# Reshaping a nanobody against a DUF4102 protein

The surface this nanobody covers is mostly helical, bordered by strands and loops. It belongs to a DUF4102 domain-containing protein from Enterobacteriaceae.

Target sequence: MALTDKQARSAKPSDKPYKLADTLGLYLLVKPNDFRIWYFKYRFEGKESGVSFGPYPETSLALAREKRDATRRVLKSGFTPSQQRRDEKRLSMND

Starting nanobody: EVQVVESGGGLVQPGGSLRLSCAASGFTFNSIYNAMAWYRQAPGNQHERVAIITPDNFKLYPDSVKGRFTISRDNAKNTGYLQMNSLKSEDTAVYYCARLKIYPGRDDVIIYWGQGTQVTVSS

Here is the predicted structure of the unmutated complex.
């Protein structure tokens, strides 16, 4: 279920932190002090972890999604046989 | 011209350390569209990615080098580094710095290598 910019902008703080999920592991954490922080949840070598992409609105929904997509492609590039082979092909075609 | 140039390779005894450098020109690592990685290749083997630093400065390593290798970058100098500690004979390889170029809307990254620098771990 994709988050809308209106939902991110109009989110209200609560007495406990809560998450507004976007897709593909991206979510906005809304804290009781009204800080809103982008996080990206991912898996690497079978382990789940997360990284912050910075605060909303300084990091827009569009930018957070770009950071998610960039990070996802980078994570995939070194650890699947087909992605590894594509990377090697592009390297040999460079110059 | 877009380049990455590796340096710092050499001969070292098992248990030793080396620090590799990766000087970038024609682009900047300080961008959400550029990641940096280190790859290595021993004779007869496929390339292995041994370290990556994402545009958001997140660092990842395969289990074979985790705890021994550290990737970093200095955006002011536009230079990346690979610190290699507790080196083993199986770490012997040519090490390549790579720029991983990300284009919005593409399903892959494009990888630009340098010329490589030889690391030999031998007693």
């Amino acid at each position: 279920m994709a988050l809308t910019d209106k939902q991110a902008r109009s989110a209200k703080p609560s007495d406990k932190p809560y998450k507004l999920a976007d897709t593909l592991g991206l979510y906005l954490l809304v804290k009781p002090n009204d800080f809103r922080i982008w996080y990206f949840k991912y898996r690497f070598e079978g382990k789940e972890s997360g990284v912050s992409f910075g605060p909303y609105p300084e990091t827009s929904l569009a930018l957070a999604r770009e950071k998610r997509d960039a990070t996802r492609r980078v994570l995939k590039s070194g650890f699947t046989p087909s992605q590894q082979r594509r990377d090697e092909k592009r390297l040999s075609m460079n110059d | 011209e877009v380049q990455v140039v590796e340096s710092g390779g050499g001969l070292v005894q098992p248990g030793g350390s080396l620090r590799l450098s990766c000087a970038a020109s024609g682009f900047t690592f300080n961008s959400i569209y550029n990641a940096m990685a280190w790859y290595r290749q021993a004779p007869g083997n496929q390339h292995e990615r041994v370290a990556i630093i994402t545009p958001d400065n997140f660092k990842l390593y395969p289990d074979s080098v985790k705890g021994r290798f550290t990737i970093s970058r200095d955006n002011a100098k536009n230079t990346g580094y690979l610190q290699m500690n507790s080196l083993k004979s199986e770490d012997t390889a040519v090490y390549y710095c790579a720029r991983l170029k990300i284009y919005p809307g593409r399903d892959d990254v494009i990888i630009y290598w340098g010329q490589g620098t030889q690391v030999t771990v031998s007693s």

Numbering runs sequentially along each chain, not by an antibody scheme, and CDR1 to CDR3 are the binder's variable loops. All structures and effects on binding here are computed rather than measured. The starting design, which has no reliable pose on the target, is the current lead until a trial improves on it.

## Trial 1

Is it true that I111K, in CDR3, binds about as well as the current lead?

Yes, the two are predicted to bind about equally. The lysine only grazes target S77, T80, Q83 and Q84, apparently too little to matter, and I111 stays.

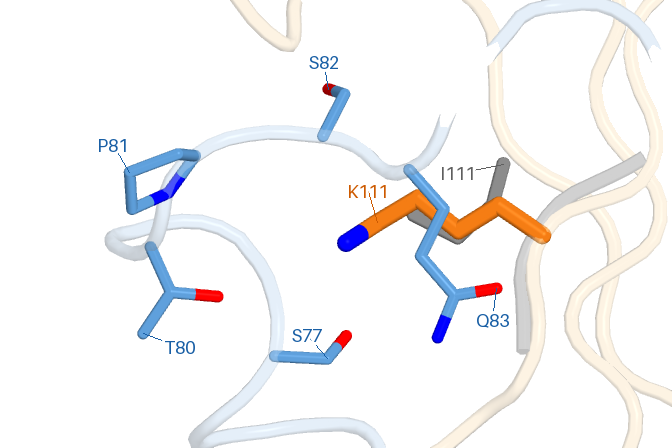
I111K near target S77, T80 and Q83, with the old binder laid onto the new pose (old side chain gray, new orange, target residues blue). In every panel, a dashed line is a polar contact in that particular model; a bond that most other predictions lack is treated as absent in the text.

## Trial 2

Does R106G, in CDR3, improve or worsen binding?

Neither; it is predicted to be neutral. It removes a long, positive side chain, but neither design settles on the target, so there are no contacts to compare.

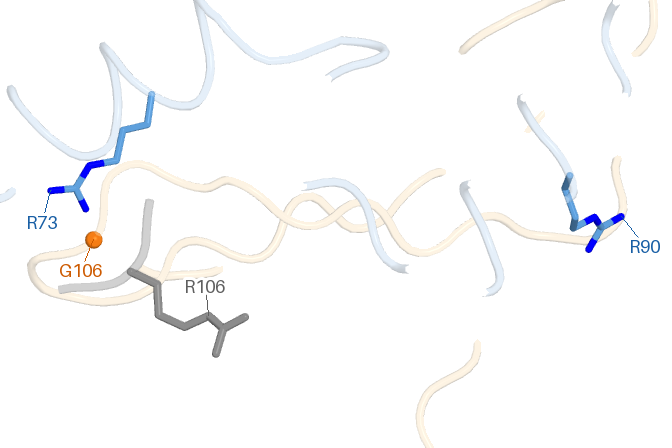
R106G with target R73 and R90.

## Trial 3

How does A35V, in CDR1, compare with the current lead?

Its predicted affinity is a close match. The larger valine rests against target V74, but this hydrophobic contact brings no clear gain, and A35 stays.

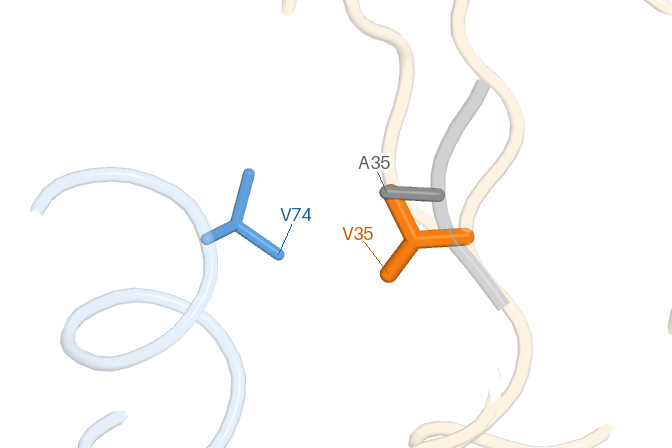
A35V with target V74.

## Trial 4

Does F58S, in CDR2, raise, lower or preserve binding?

It preserves predicted binding. An aromatic ring gives way to a small polar group, but with neither design reliably placed, there may be little interface to lose.

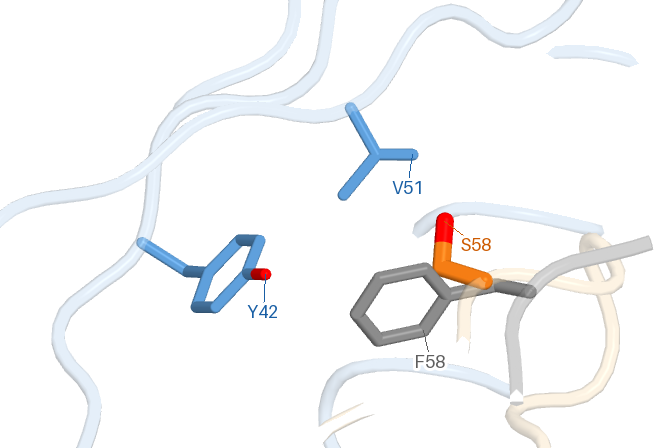
F58S with target Y42 and V51.

## Trial 5

Y33N, in CDR1, binds about as well as the current lead: true or false?

True, as modelled. Neither tyrosine nor the smaller asparagine yields a dependable pose, and the starting design remains the current lead.

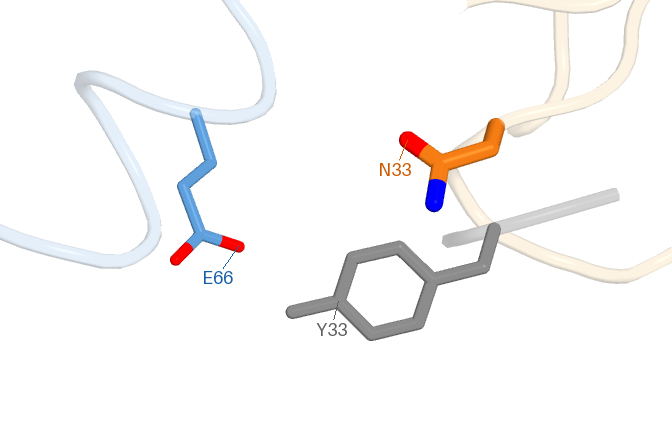
Y33N with target E66.

## Trial 6

Can you tell whether T54N, in CDR2, helps or harms binding?

It improves predicted binding and is carried forward. The binder now has a defined pose, with N54 hydrogen-bonding to target T71. The amide reaches farther than threonine's hydroxyl, which may make that bond possible.

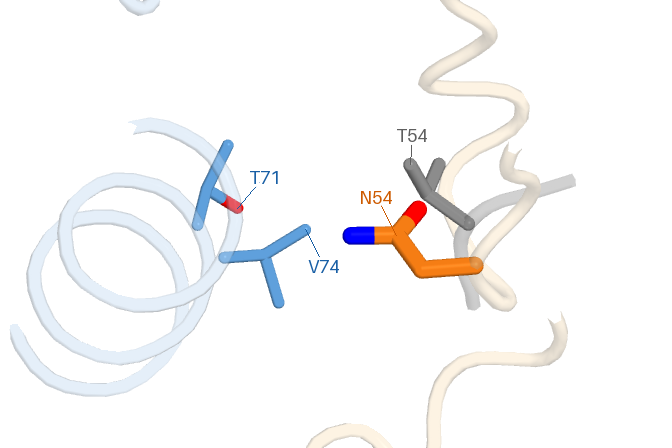
T54N with target T71 and V74.

## Trial 7

How does a variant with N57F and L60V, both in CDR2, compare with the current lead?

It falls short in predicted affinity and is dropped. Beforehand, N57 has no lasting contact, while L60 nestles against target Y42, F44 and L75; afterward, the pose is uncertain. Valine may be too short for that hydrophobic patch, but the bulky F57 could also be responsible.

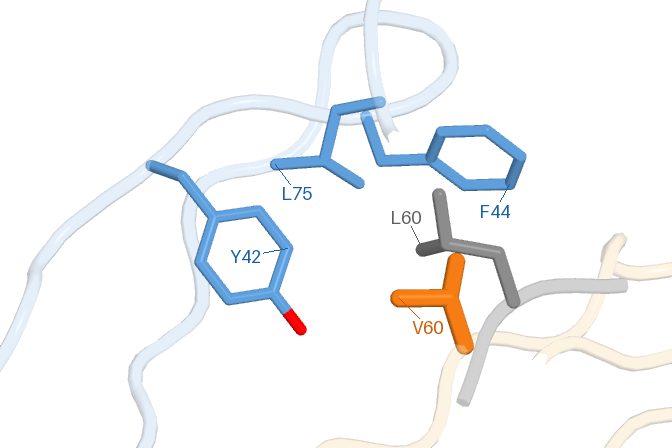
L60V with target Y42, F44 and L75.

## Trial 8

Is binding raised, lowered or preserved by F58L?

Predicted binding rises, and this variant becomes the current lead. F58 lies against target Y42, V51, T71 and L75, whereas leucine keeps only Y42. Elsewhere, binder K66 gains a salt bridge to target E45, while binder L60 loses target Y42 and binder D63 loses its backbone hydrogen bond to E45. A smaller hydrophobic residue may let the binder seat differently, though the contacts do not clearly explain the gain.

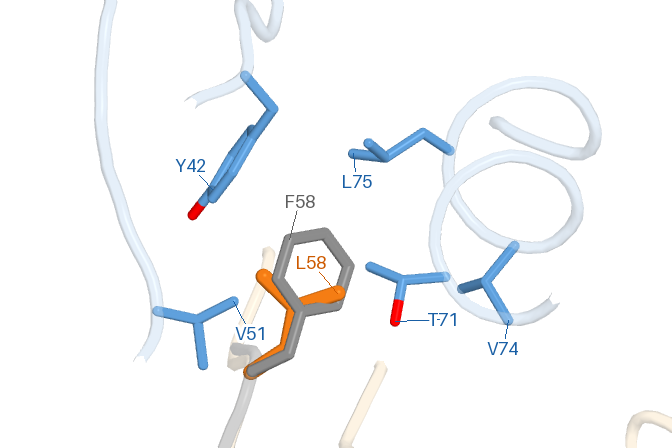
F58L with target Y42, V51, T71, V74 and L75.

## Trial 9

Is it fair to say that Y33H and the current lead bind about equally?

Yes, according to the prediction. Tyrosine merely brushes target E66 and histidine has no consistent partner, so little seems to depend on this side chain. Y33 stays.

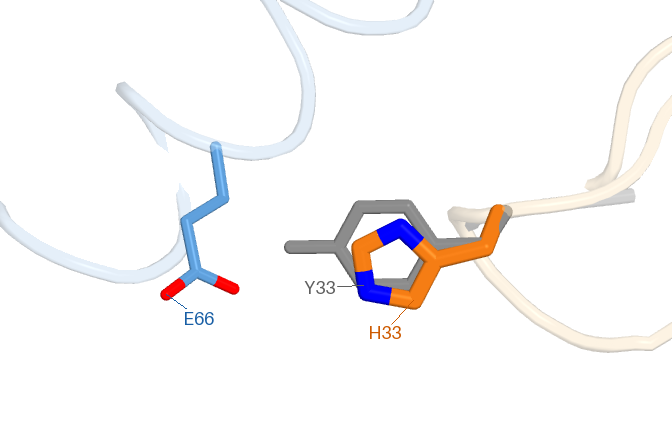
Y33H with target E66.

## Trial 10

Can you tell whether I102D, in CDR3, improves or worsens binding to the target?

It greatly worsens predicted binding. I102 sits against target A70 and R73, and with aspartate the binder has no reliable placement. Although the arginine might seem to invite an acid, this spot probably needs nonpolar bulk, and burying a charge is costly.

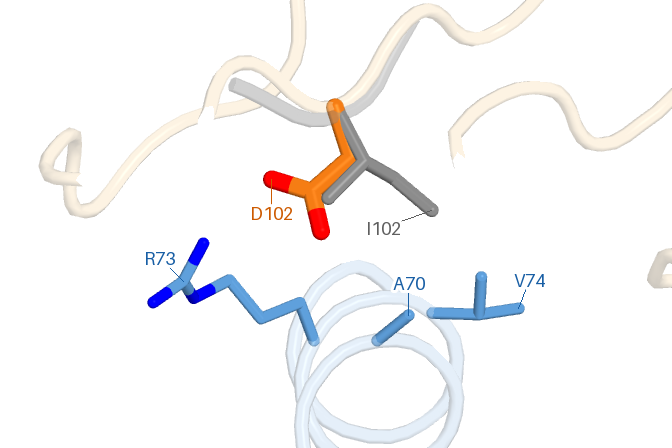
I102D, laid onto the earlier pose, with target A70, R73 and V74.

## Trial 11

How do the CDR3 replacements D107G and I111W together measure up to the current lead?

They fall far short in computed affinity. Light contacts, from D107 to target R73 and from I111 to target D87 and R90, give way to an uncertain pose. Lost charge, a looser loop or tryptophan's bulk could each contribute, and this trial cannot separate them.

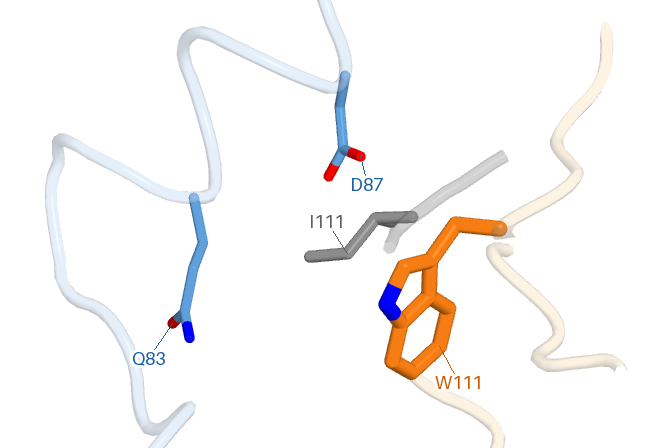
I111W, laid onto the earlier pose, with target Q83 and D87.

## Trial 12

Does I111K raise, lower or preserve binding now that T54N and F58L are present?

It lowers predicted binding sharply. Isoleucine skims target D87 and R90, whereas the variant adopts a different pose in which lysine has no steady partner. Repulsion from R90 is a plausible cause. The same replacement may be neutral in trial 1 because there is no settled pose to disrupt.

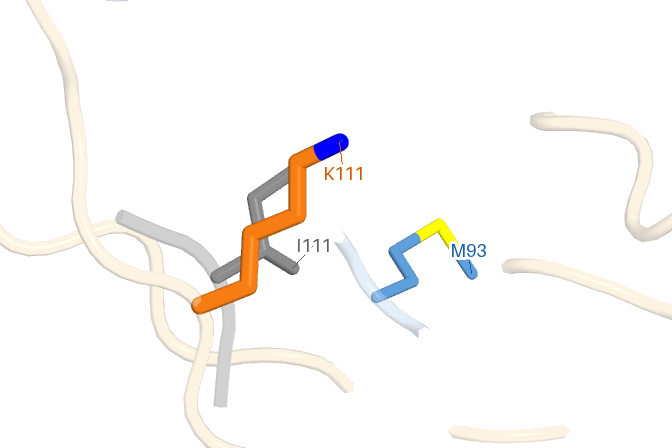
I111K with target M93, the old binder laid onto the new pose.

## Trial 13

G105E, in CDR3, binds about as well as the current lead: true or false?

True, as computed. Glycine's faint contact with target R73 disappears, and glutamate finds no stable substitute. The pose shifts, adding a salt bridge from binder R99 to target D95 and a backbone hydrogen bond from binder P104 to target R73. These bring no net benefit, so G105 stays.

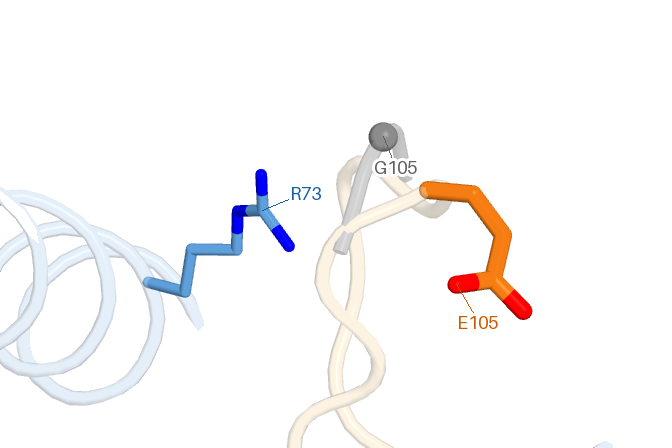
G105E with target R73.

## Trial 14

Do P55A in CDR2 and I111D in CDR3 together improve or worsen binding?

They greatly improve predicted binding, and both are carried forward. Position 55 has no persistent contact before or after. At 111, glancing contacts with target D87 and R90 give way to a backbone hydrogen bond to R90.

As the pose shifts, binder framework residue Y39 hydrogen-bonds to target D87 and meets L91, and binder Q46 rests on target E88. Binder R49 and V109 lose their contacts with target S77. An acid may suit the surroundings of R90, but removing proline could also relax CDR2, so neither replacement earns sole credit.

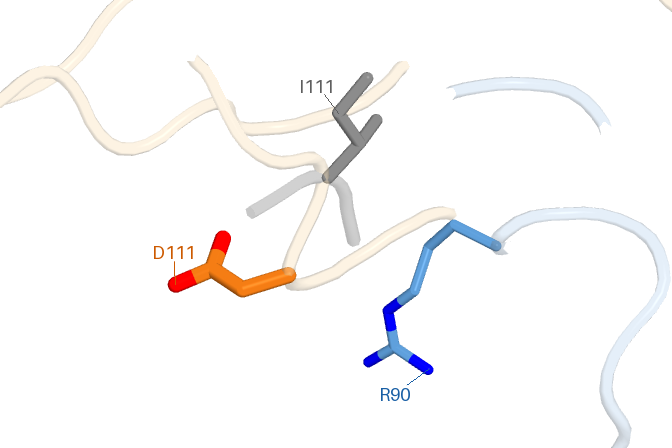
I111D with target R90, the old binder laid onto the new pose.

## Trial 15

Where does L58E stand relative to the current lead?

Its predicted affinity is far lower. L58 by now lies against target Y42, V51, T71, V74 and L75, and glutamate leaves no trustworthy pose. This largely hydrophobic patch probably cannot accommodate a charge. Polar serine is tolerated in trial 4, but in a design without an established pose.

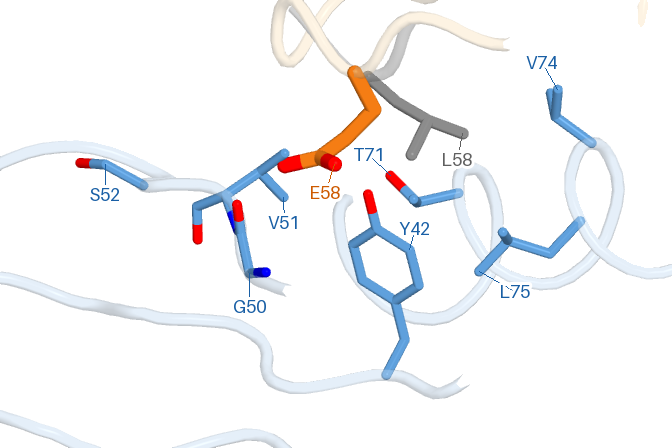
L58E, laid onto the earlier pose, with target Y42, V51, T71, V74 and L75.

## Trial 16

Does N57A strengthen, weaken or preserve binding?

It weakens predicted binding and is dropped. Both side chains only brush target V51. Elsewhere, binder I102 loses target A70, binder D108 trades its salt bridge with target R86 for contact with Q83, and binder L60 gains target V74. The cost may therefore be indirect, arising in CDR3.

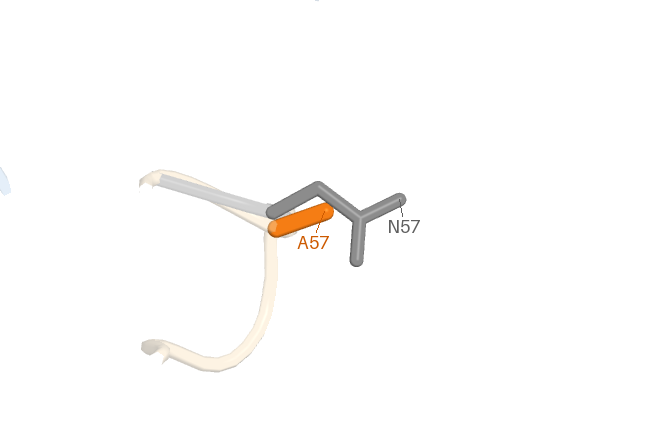
N57A, with no target residue close enough to be drawn.

## Trial 17

Is it true that D107T and the current lead bind about equally?

No, the variant is predicted to bind far worse. In the current lead, D107 forms salt bridges with target R73 and R86 and lies against the latter. Threonine instead meets target F53 in a different pose, suggesting that the negative charge helps anchor CDR3.

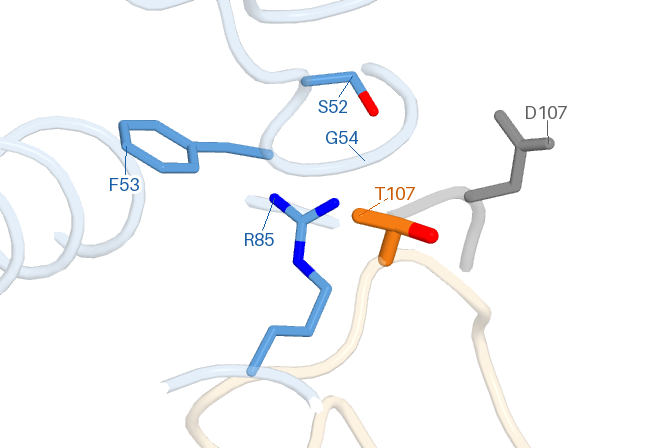
D107T with target S52, F53, G54 and R85, the old binder laid onto the new pose.

## Which design is best overall?

The design from trial 14 is best, carrying T54N, P55A, F58L and I111D. It is predicted to bind far better than the start, with a confidently modelled interface.

Final sequence: EVQVVESGGGLVQPGGSLRLSCAASGFTFNSIYNAMAWYRQAPGNQHERVAIINADNLKLYPDSVKGRFTISRDNAKNTGYLQMNSLKSEDTAVYYCARLKIYPGRDDVIDYWGQGTQVTVSS

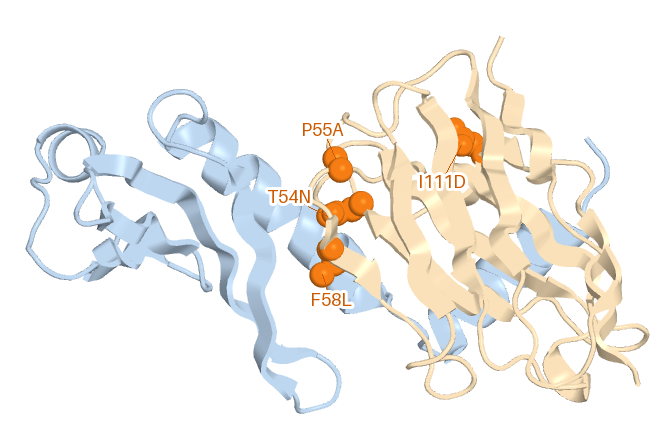
The final complex, with the target pale blue, the binder pale orange and side chains that differ from the start as orange spheres.

## What does this target want from a binder?

The predictions favor hydrophobic side chains at binder positions 58, 60 and 102. Leucines at 58 and 60 cover the patch around target Y42, F44 and L75, while I102 covers target A70, R73 and V74. Nearby, binder N54 supplies a hydrogen bond to target T71.

They also favor an acidic CDR3 facing the target's arginines: D107 pairs with R73 and R86, and D108 with R86. Binder D111, tested only alongside P55A, makes a backbone hydrogen bond to target R90. The framework extends the interface, with Y39 and R49 engaging target D87 and K66 pairing with target E45.

Binder positions 33 and 105 tolerate the replacements tried. The predictions argue against acids at 58 or 102, lysine at 111 once the pose is established, removing the charge at 107, and trimming N57 to alanine, however slight its direct contact appears.